# Editing a nanobody against a DUF3127 protein

The target is a DUF3127 domain-containing protein from the PVC group.

Target sequence: MAAIYEYTGVVEKVLQLQTFASGFTKRDVVMTDDVGAESKWPNHIAFTFKKDAASMLDTVREGQRAKIRFAIDGREWTNPQGQVKYFTDLTGLKIEVLNADGSSTEPVPAPAEPDFPEDAGAIDDMPF

Starting nanobody, numbered sequentially along the chain: EVQLVESGGGLVQAGGSLRLSCVASGITISKNTLAWYRQPPGNERDWVATIVRTYTIYADSVKGRFTVSRDNAKNTLYLQMNSLEPEDTATYYCWDNDNNIWGQGTLVTVSS

The two are predicted to dock like this:
Amino acid sequence: MAAIYEYTGVVEKVLQLQTFASGFTKRDVVMTDDVGAESKWPNHIAFTFKKDAASMLDTVREGQRAKIRFAIDGREWTNPQGQVKYFTDLTGLKIEVLNADGSSTEPVPAPAEPDFPEDAGAIDDMPF
Amino acid sequence: EVQLVESGGGLVQAGGSLRLSCVASGITISKNTLAWYRQPPGNERDWVATIVRTYTIYADSVKGRFTVSRDNAKNTLYLQMNSLEPEDTATYYCWDNDNNIWGQGTLVTVSS
């Protein structure tokens, strides 16, 4: 079973929907820390919501406190110079707006567990 | 009735300072996640800053110039704005994340 993680923070930026020639769509959200005075170096973490999941960001506003459930995905790519590069993706599965005590401020239906989105790859056994 | 009421807007010269207040009534905001937004004339509403408990987070455009604080005894959120620039001209709104409630806004005009 692929691990599912949670990150809690403030929505810093909601990026534009990208549509590719194949019909694949994605949308990124950048999250930053909402935790205490001990953090002097806040995170700026991009999460990618792919295909149908991208629409979850339609109701999300910069400045909101939110929790993201996500998977970790990794892939390699060889550039035109023959160098192998490795990329880590944080694939967003769900986002919820939170109140001060960390509970959801809007009812969220239990999401259907997504079938492995073509680009998420991390929910089932790795072909790699 | 639950309300957020902003005040303290006005006309100020570039380089000046202004403090905005957002007073809550009908709810207690002492533990809530609160935010400031602004809407420049003819533009969309932009995020300015958010406070979670005692931790504050700022949009890049205002870091180092603006400070958010809250006074629990007065049930009030503040925005201290320093080194104001003409680009800071906007209607400023406070927002309570936990109750999804907006204030009516206060106009800040920064002249050169």

All structures and outcomes here come from computation, and none was measured in an experiment.

## Step 1: Arg53Tyr

Arg53Tyr, in the binder's CDR2, was predicted to be very harmful. The arginine had lain near the target's Arg65, a like charge, but had also hydrogen-bonded to the backbone of target Ala100. Tyrosine removed the charge, yet the variant could not be placed reliably on the target. Losing the bond or adding a rigid ring may have outweighed any relief from repulsion.

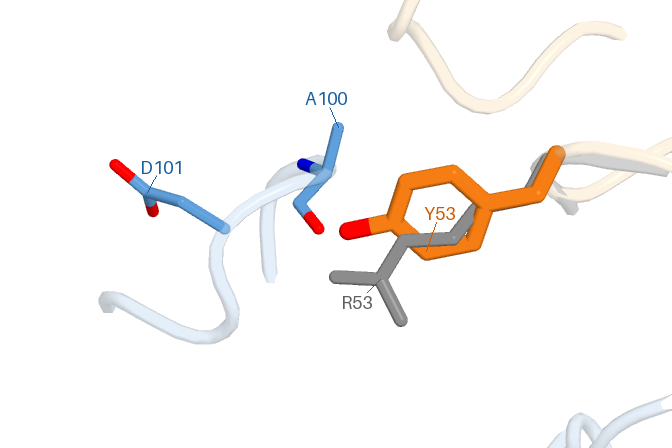
Arg53Tyr is overlaid on the earlier pose near target Ala100 and Asp101, with the old side chain gray, the new one orange and target residues blue. Each close-up shows one of several predicted models, with close polar atoms joined by dashes; the text counts only contacts that most of the models share.

## Step 2: Lys31Gly + Asn32Phe + Asp98Ile

This combination scored far below the starting design. In CDR1, Lys31 and Asn32 had only grazed target Ala100, whereas Asp98 in CDR3 had rested against target Asn99 and Ala100 and bonded to the latter's backbone. Isoleucine cannot make that side-chain bond, although the variant's uncertain pose left the responsible edit unknown.

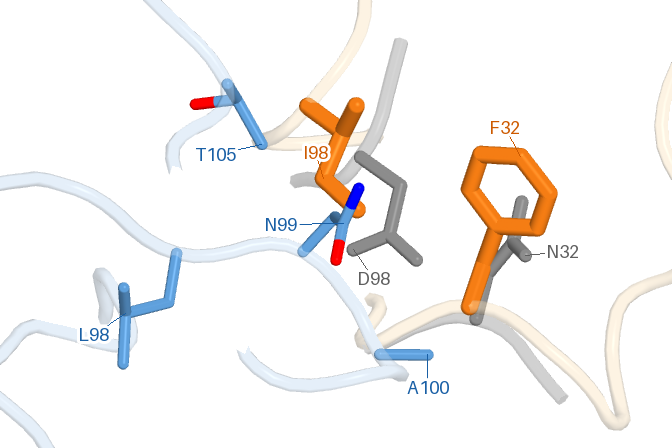
Asp98Ile and Asn32Phe are overlaid on the earlier pose, with target Leu98, Asn99, Ala100 and Thr105.

## Step 3: Val52Leu + Tyr55Val + Ile57Val + Asp98Leu

With these edits, the nanobody was predicted to bind much worse. In CDR2, Val52 had contacted target Arg65, Tyr55 had covered the target's Asp34 to Gly36 loop, and Ile57 had met target Val10. Removing the aromatic ring and Asp98's hydrogen bond together may have cost too much, but no dependable complex emerged to show it.

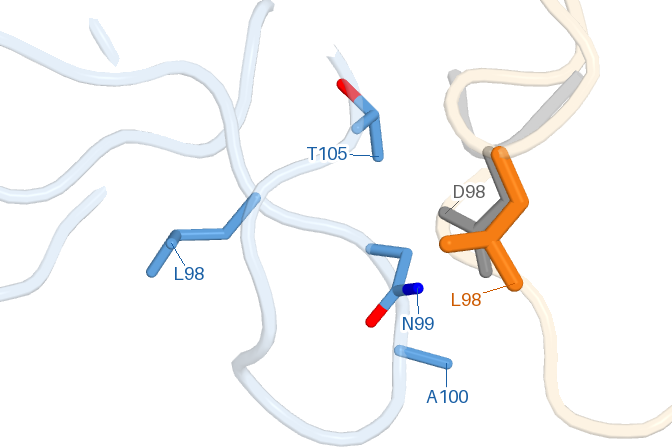
Asp98Leu is superimposed on the earlier pose beside target Leu98, Asn99 and Ala100.

## Step 4: Thr50Val

Thr50Val alone scored far below the start. This CDR2 threonine had leaned on target Val10 and hydrogen-bonded to the backbone of target Gly63. Valine has nearly the same shape, with a methyl in place of the hydroxyl, so the loss of a well-defined pose suggests that the hydrogen bond was important.

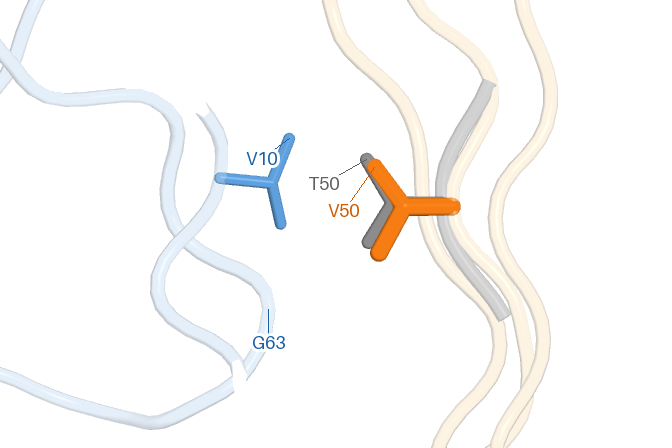
Thr50Val is shown on the earlier pose with target Val10 and Gly63.

## Step 5: Asn32Arg + Thr50Val + Tyr55Trp + Asp98Ser

These edits were predicted to be strongly harmful, and the binding mode became uncertain. They altered the binder's contacts with the target's Asp34 loop and Ala100, and again removed Thr50's hydroxyl. Since Thr50Val had been damaging alone, the result said little about its companions. The starting design remained the current lead.

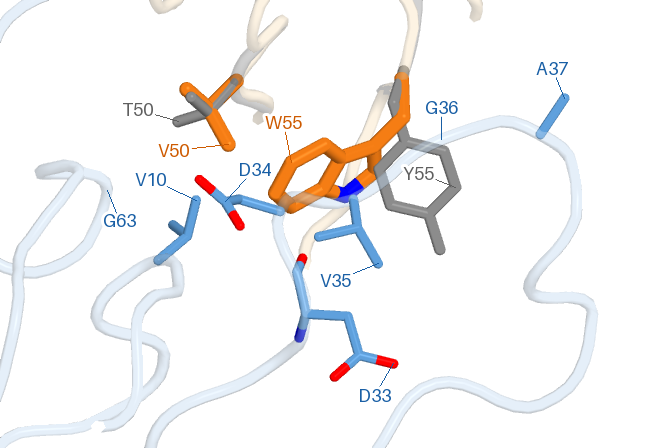
Tyr55Trp and Thr50Val are overlaid on the earlier pose, with target Val10, Asp33 to Ala37 and Gly63.

## Step 6: Tyr55Trp + Asn97Gln + Asp98Met + Asn100Gly

This variant was predicted to bind better and became the current lead. Trp55 lay across target Val10, Thr32, Asp33 and Asp34, a shift from tyrosine's patch that plausibly suited its broader ring. In CDR3, Asn97 had bonded to the backbone of target Leu98. The longer Gln97 kept that bond, added another to the backbone of target Arg65, and nestled against target Gln64 and Arg65.

There were losses too. Met98 only brushed target Ala100, and Gly100 gave up a faint contact with target Arg61. The binder's Trp95 and Trp102 also left that arginine, and Arg53 lost its hydrogen bond. The gains at 55 and 97 may have compensated, but no edit was isolated.

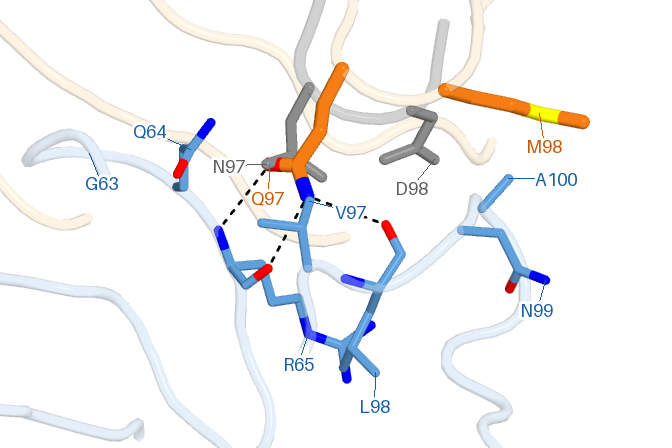
Asn97Gln and Asp98Met are shown with target Gly63 to Arg65 and Val97 to Ala100.

## Step 7: Ile57Val

Ile57Val scored above the current lead and was carried forward. Isoleucine had touched target Val10 and Thr32, while valine, one carbon smaller, kept only the hydrophobic contact with Val10. The contacts do not explain the gain, though a smaller neighbor may have suited Trp55 on the same patch.

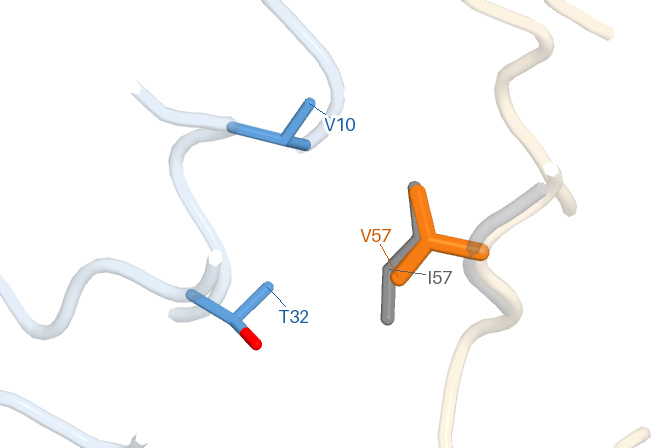
Ile57Val is shown beside target Val10 and Thr32.

## Step 8: Gln97Asn

Restoring asparagine was predicted to be very harmful. Gln97 had contacted target Gln64, Arg65 and Val97 while bonding to the backbones of target Arg65 and Leu98. Asparagine carries the same amide on a shorter arm, which perhaps could not bridge both sites in this setting. The variant had no trustworthy pose to confirm that.

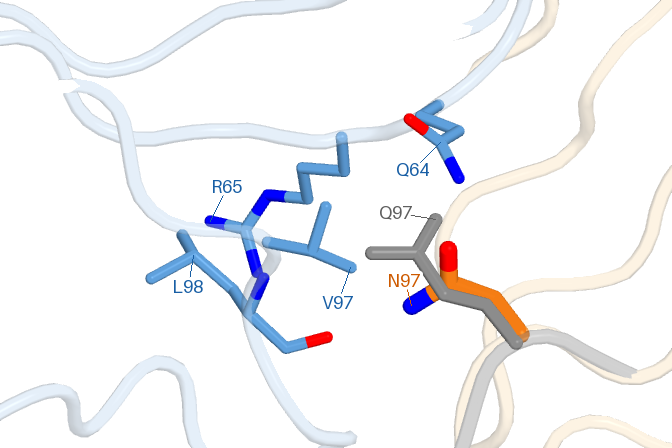
Gln97Asn is overlaid on the earlier pose among target Gln64, Arg65, Val97 and Leu98.

## Step 9: Asn32Asp + Thr33Val + Thr50Ala

The trio scored far below the current lead, with no reliable placement. The binder's Asn32 and Thr33 had made only glancing contacts, with target Ala100 and Arg65 respectively. Alanine at 50 removed the bond to target Gly63, the likeliest cause given step 4.

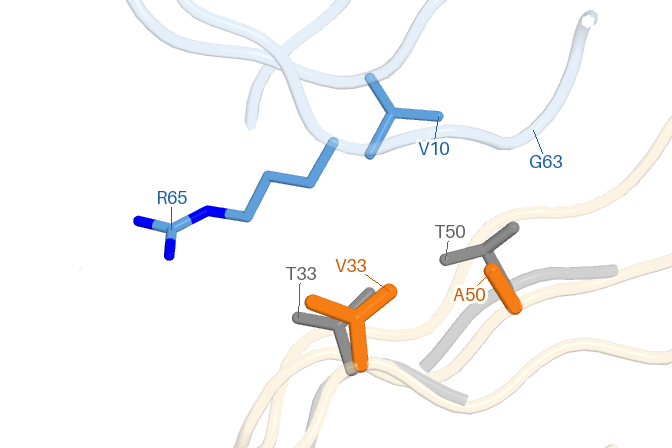
Thr50Ala and Thr33Val are superimposed on the earlier pose with target Val10, Gly63 and Arg65.

## Step 10: Trp55Tyr + Val57Ile + Gln97Asn

Predicted binding was much worse after these three reversions. They undid the tryptophan and valine over target Val10 and shortened the amide that had reached target Arg65 and Leu98. Gln97Asn alone had already unsettled the complex, so the same uncertainty here could not be pinned on Trp55Tyr.

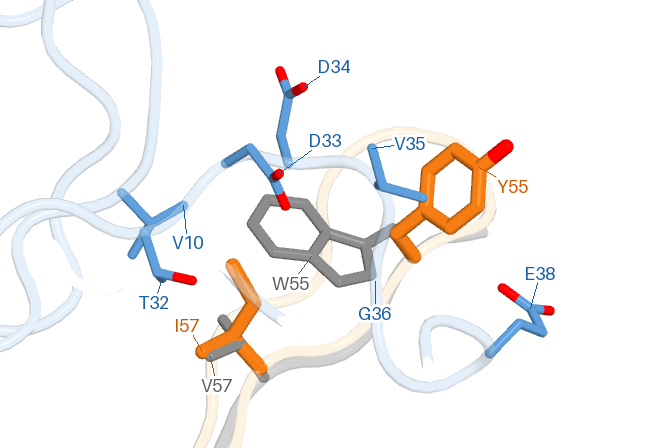
Trp55Tyr and Val57Ile are shown with target Val10, Thr32 to Gly36 and Glu38.

## Step 11: Thr50Leu

Thr50Leu was predicted to be severely harmful and left the pose unresolved. Leucine offered more hydrophobic surface near target Val10 but no side-chain partner for the backbone of target Gly63. Both a similarly sized and a larger nonpolar residue had now scored poorly alone, pointing again to the hydroxyl.

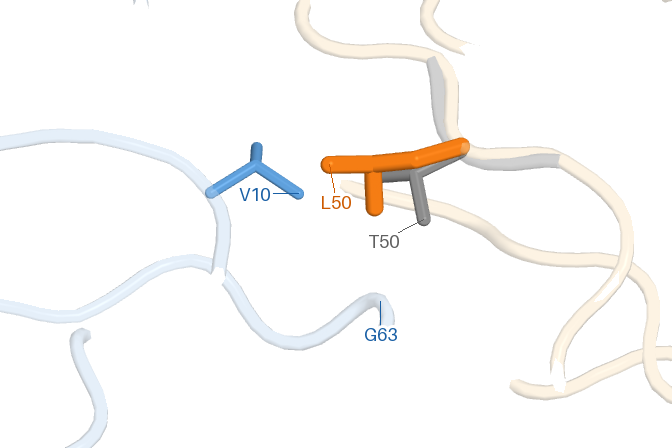
Thr50Leu is overlaid on the earlier pose next to target Val10 and Gly63.

## Step 12: Thr50Met + Trp55Tyr + Val57Ile + Met98Tyr

This set also fell far below the current lead. It removed the hydroxyl bonded to target Gly63, reverted both residues over target Val10, and put a ring where Met98 had met target Ala100. The change at 50 might have sufficed, but without a credible complex the effects could not be separated.

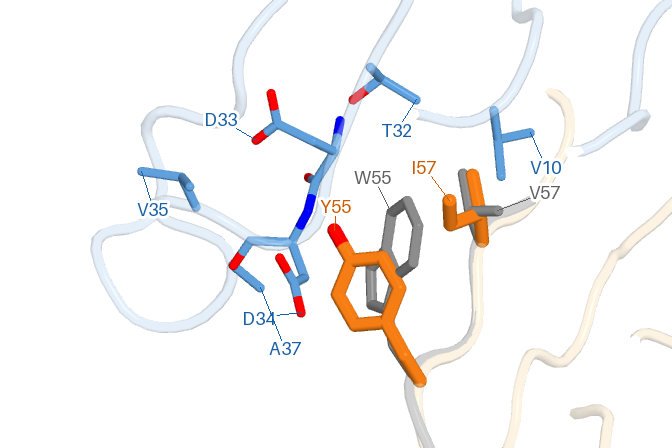
Trp55Tyr and Val57Ile appear on the earlier pose with target Val10, Thr32 to Val35 and Ala37.

## Step 13: Arg53Gly + Trp95Thr + Gln97Asn

Together these edits were predicted to be helpful, giving a new current lead. Unlike in step 1, Arg53 had no stable target contact to lose, and glycine made none. Trp95 in CDR3 had rested on target Gln64, whereas Thr95 had no lasting contact. Asn97 lost glutamine's contact with target Val97, but still lay against target Gln64 and Arg65, kept both hydrogen bonds, and added one from its own backbone to Gln64.

Nearby, the binder's Asn99 gained contact with target Gln64, and Met98 moved from target Ala100 to Val97. Framework Trp47 lost contact with target Val10.

Gln97Asn had been very harmful alone, so its effect depended on its companions. One inference is that removing the bulky Trp95 let CDR3 settle close enough for the shorter amide, although Arg53Gly may also have contributed.

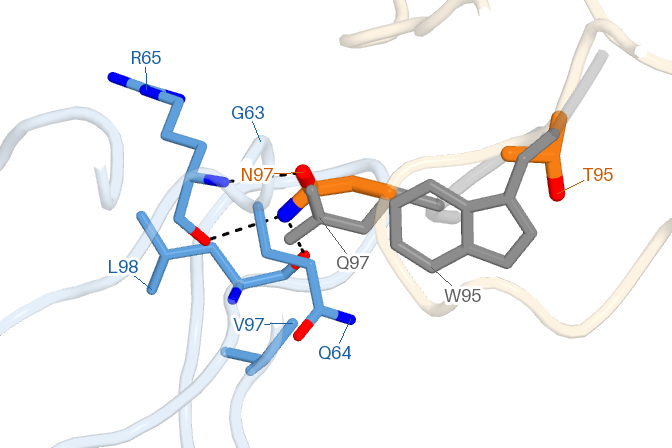
Gln97Asn and Trp95Thr are shown with target Gly63 to Arg65, Val97 and Leu98.

## Step 14: Lys31Arg + Thr33Ser + Thr50Phe + Asn99Gly

The resulting nanobody was predicted to bind far worse and had no clear pose. Lys31 had scarcely reached target Ala100, but Thr33 and Asn99 had contacted target Arg65 and Gln64, and both were trimmed. Phenylalanine also replaced Thr50's hydroxyl with a large ring, making that edit the main suspect.

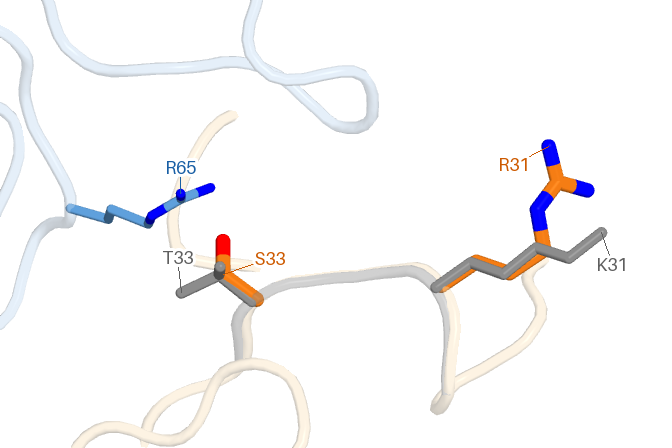
Lys31Arg and Thr33Ser are overlaid on the earlier pose near target Arg65.

## Step 15: Val52Asp + Trp55Leu + Asn97Tyr + Asn99Ser

These edits scored far below the current lead. Aspartate at 52 could in principle pair with target Arg65, but no convincing complex formed in the prediction. Any such benefit may have been overwhelmed by losing Trp55's broad ring, Asn97's bonding amide and Asn99's fit against target Gln64.

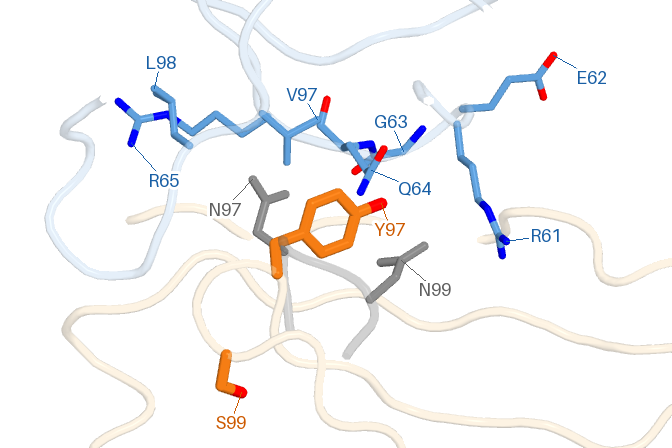
Asn97Tyr and Asn99Ser are superimposed on the earlier pose with target Arg61 to Arg65, Val97 and Leu98.

## Step 16: Lys31Asn + Thr33Ser + Val57Ile + Asn97Ser

This combination was predicted to be very harmful, leaving the placement in doubt. Serine at 97 is polar but probably too short to bridge the backbones of target Arg65 and Leu98. The edits also changed Lys31's marginal contact, trimmed Thr33 beside target Arg65 and reversed step 7, so the cause may have been shared.

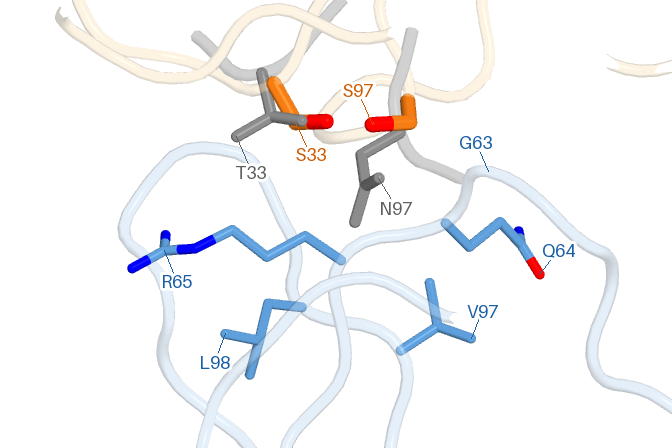
Asn97Ser and Thr33Ser are overlaid on the earlier pose with target Gly63 to Arg65, Val97 and Leu98.

## The final design

The best design came from step 13 and was predicted to bind far better than the start, with a confidently modelled interface. It carried Arg53Gly + Tyr55Trp + Ile57Val + Trp95Thr + Asp98Met + Asn100Gly, with position 97 back at asparagine.

Final sequence: EVQLVESGGGLVQAGGSLRLSCVASGITISKNTLAWYRQPPGNERDWVATIVGTWTVYADSVKGRFTVSRDNAKNTLYLQMNSLEPEDTATYYCTDNMNGIWGQGTLVTVSS

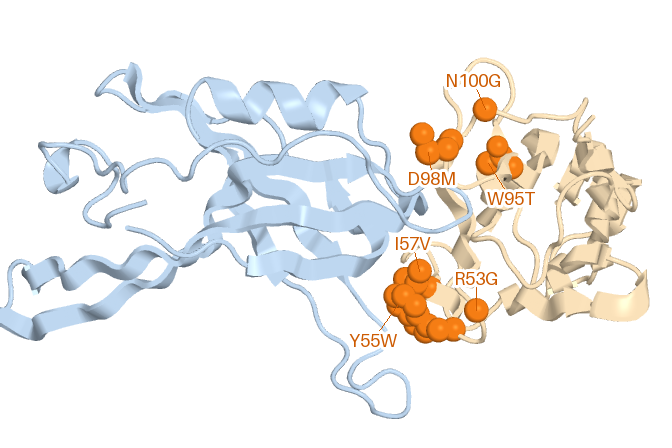
The whole final complex is shown with the target pale blue, the binder pale orange and side chains that differ from the start as orange spheres.

## What this target wants from a binder

The predictions favor hydrogen bonds to the target's backbone. The clearest case was binder Thr50, whose small polar side chain reached target Gly63. Position 97 favored an amide bridging target Arg65 and Leu98: glutamine in the lead with Arg53 and Trp95, or asparagine once those became glycine and threonine.

Over target Val10, the predictions favor a small hydrophobic valine at binder position 57. A broad tryptophan at 55 extended the contact to target Thr32 through Asp34, although its benefit was never isolated.

In the final model, binder Thr33 and Val52 supported target Arg65, Asn99 met target Gln64, and Met98 lay against target Val97 and Asn99. The unedited framework contributed too: Tyr37 bonded to the backbone of target Glu62, Trp47 covered target Glu62 and Gly63, and Asp60 formed a salt bridge with target Lys13 despite the nearby like charge of Glu12.

The predictions argue against nonpolar replacements at 50, isoleucine at 57 alongside Trp55, and shortening the amide at 97 without accompanying changes. Abandoning that amide also looked unfavorable, though it was only tested alongside other edits.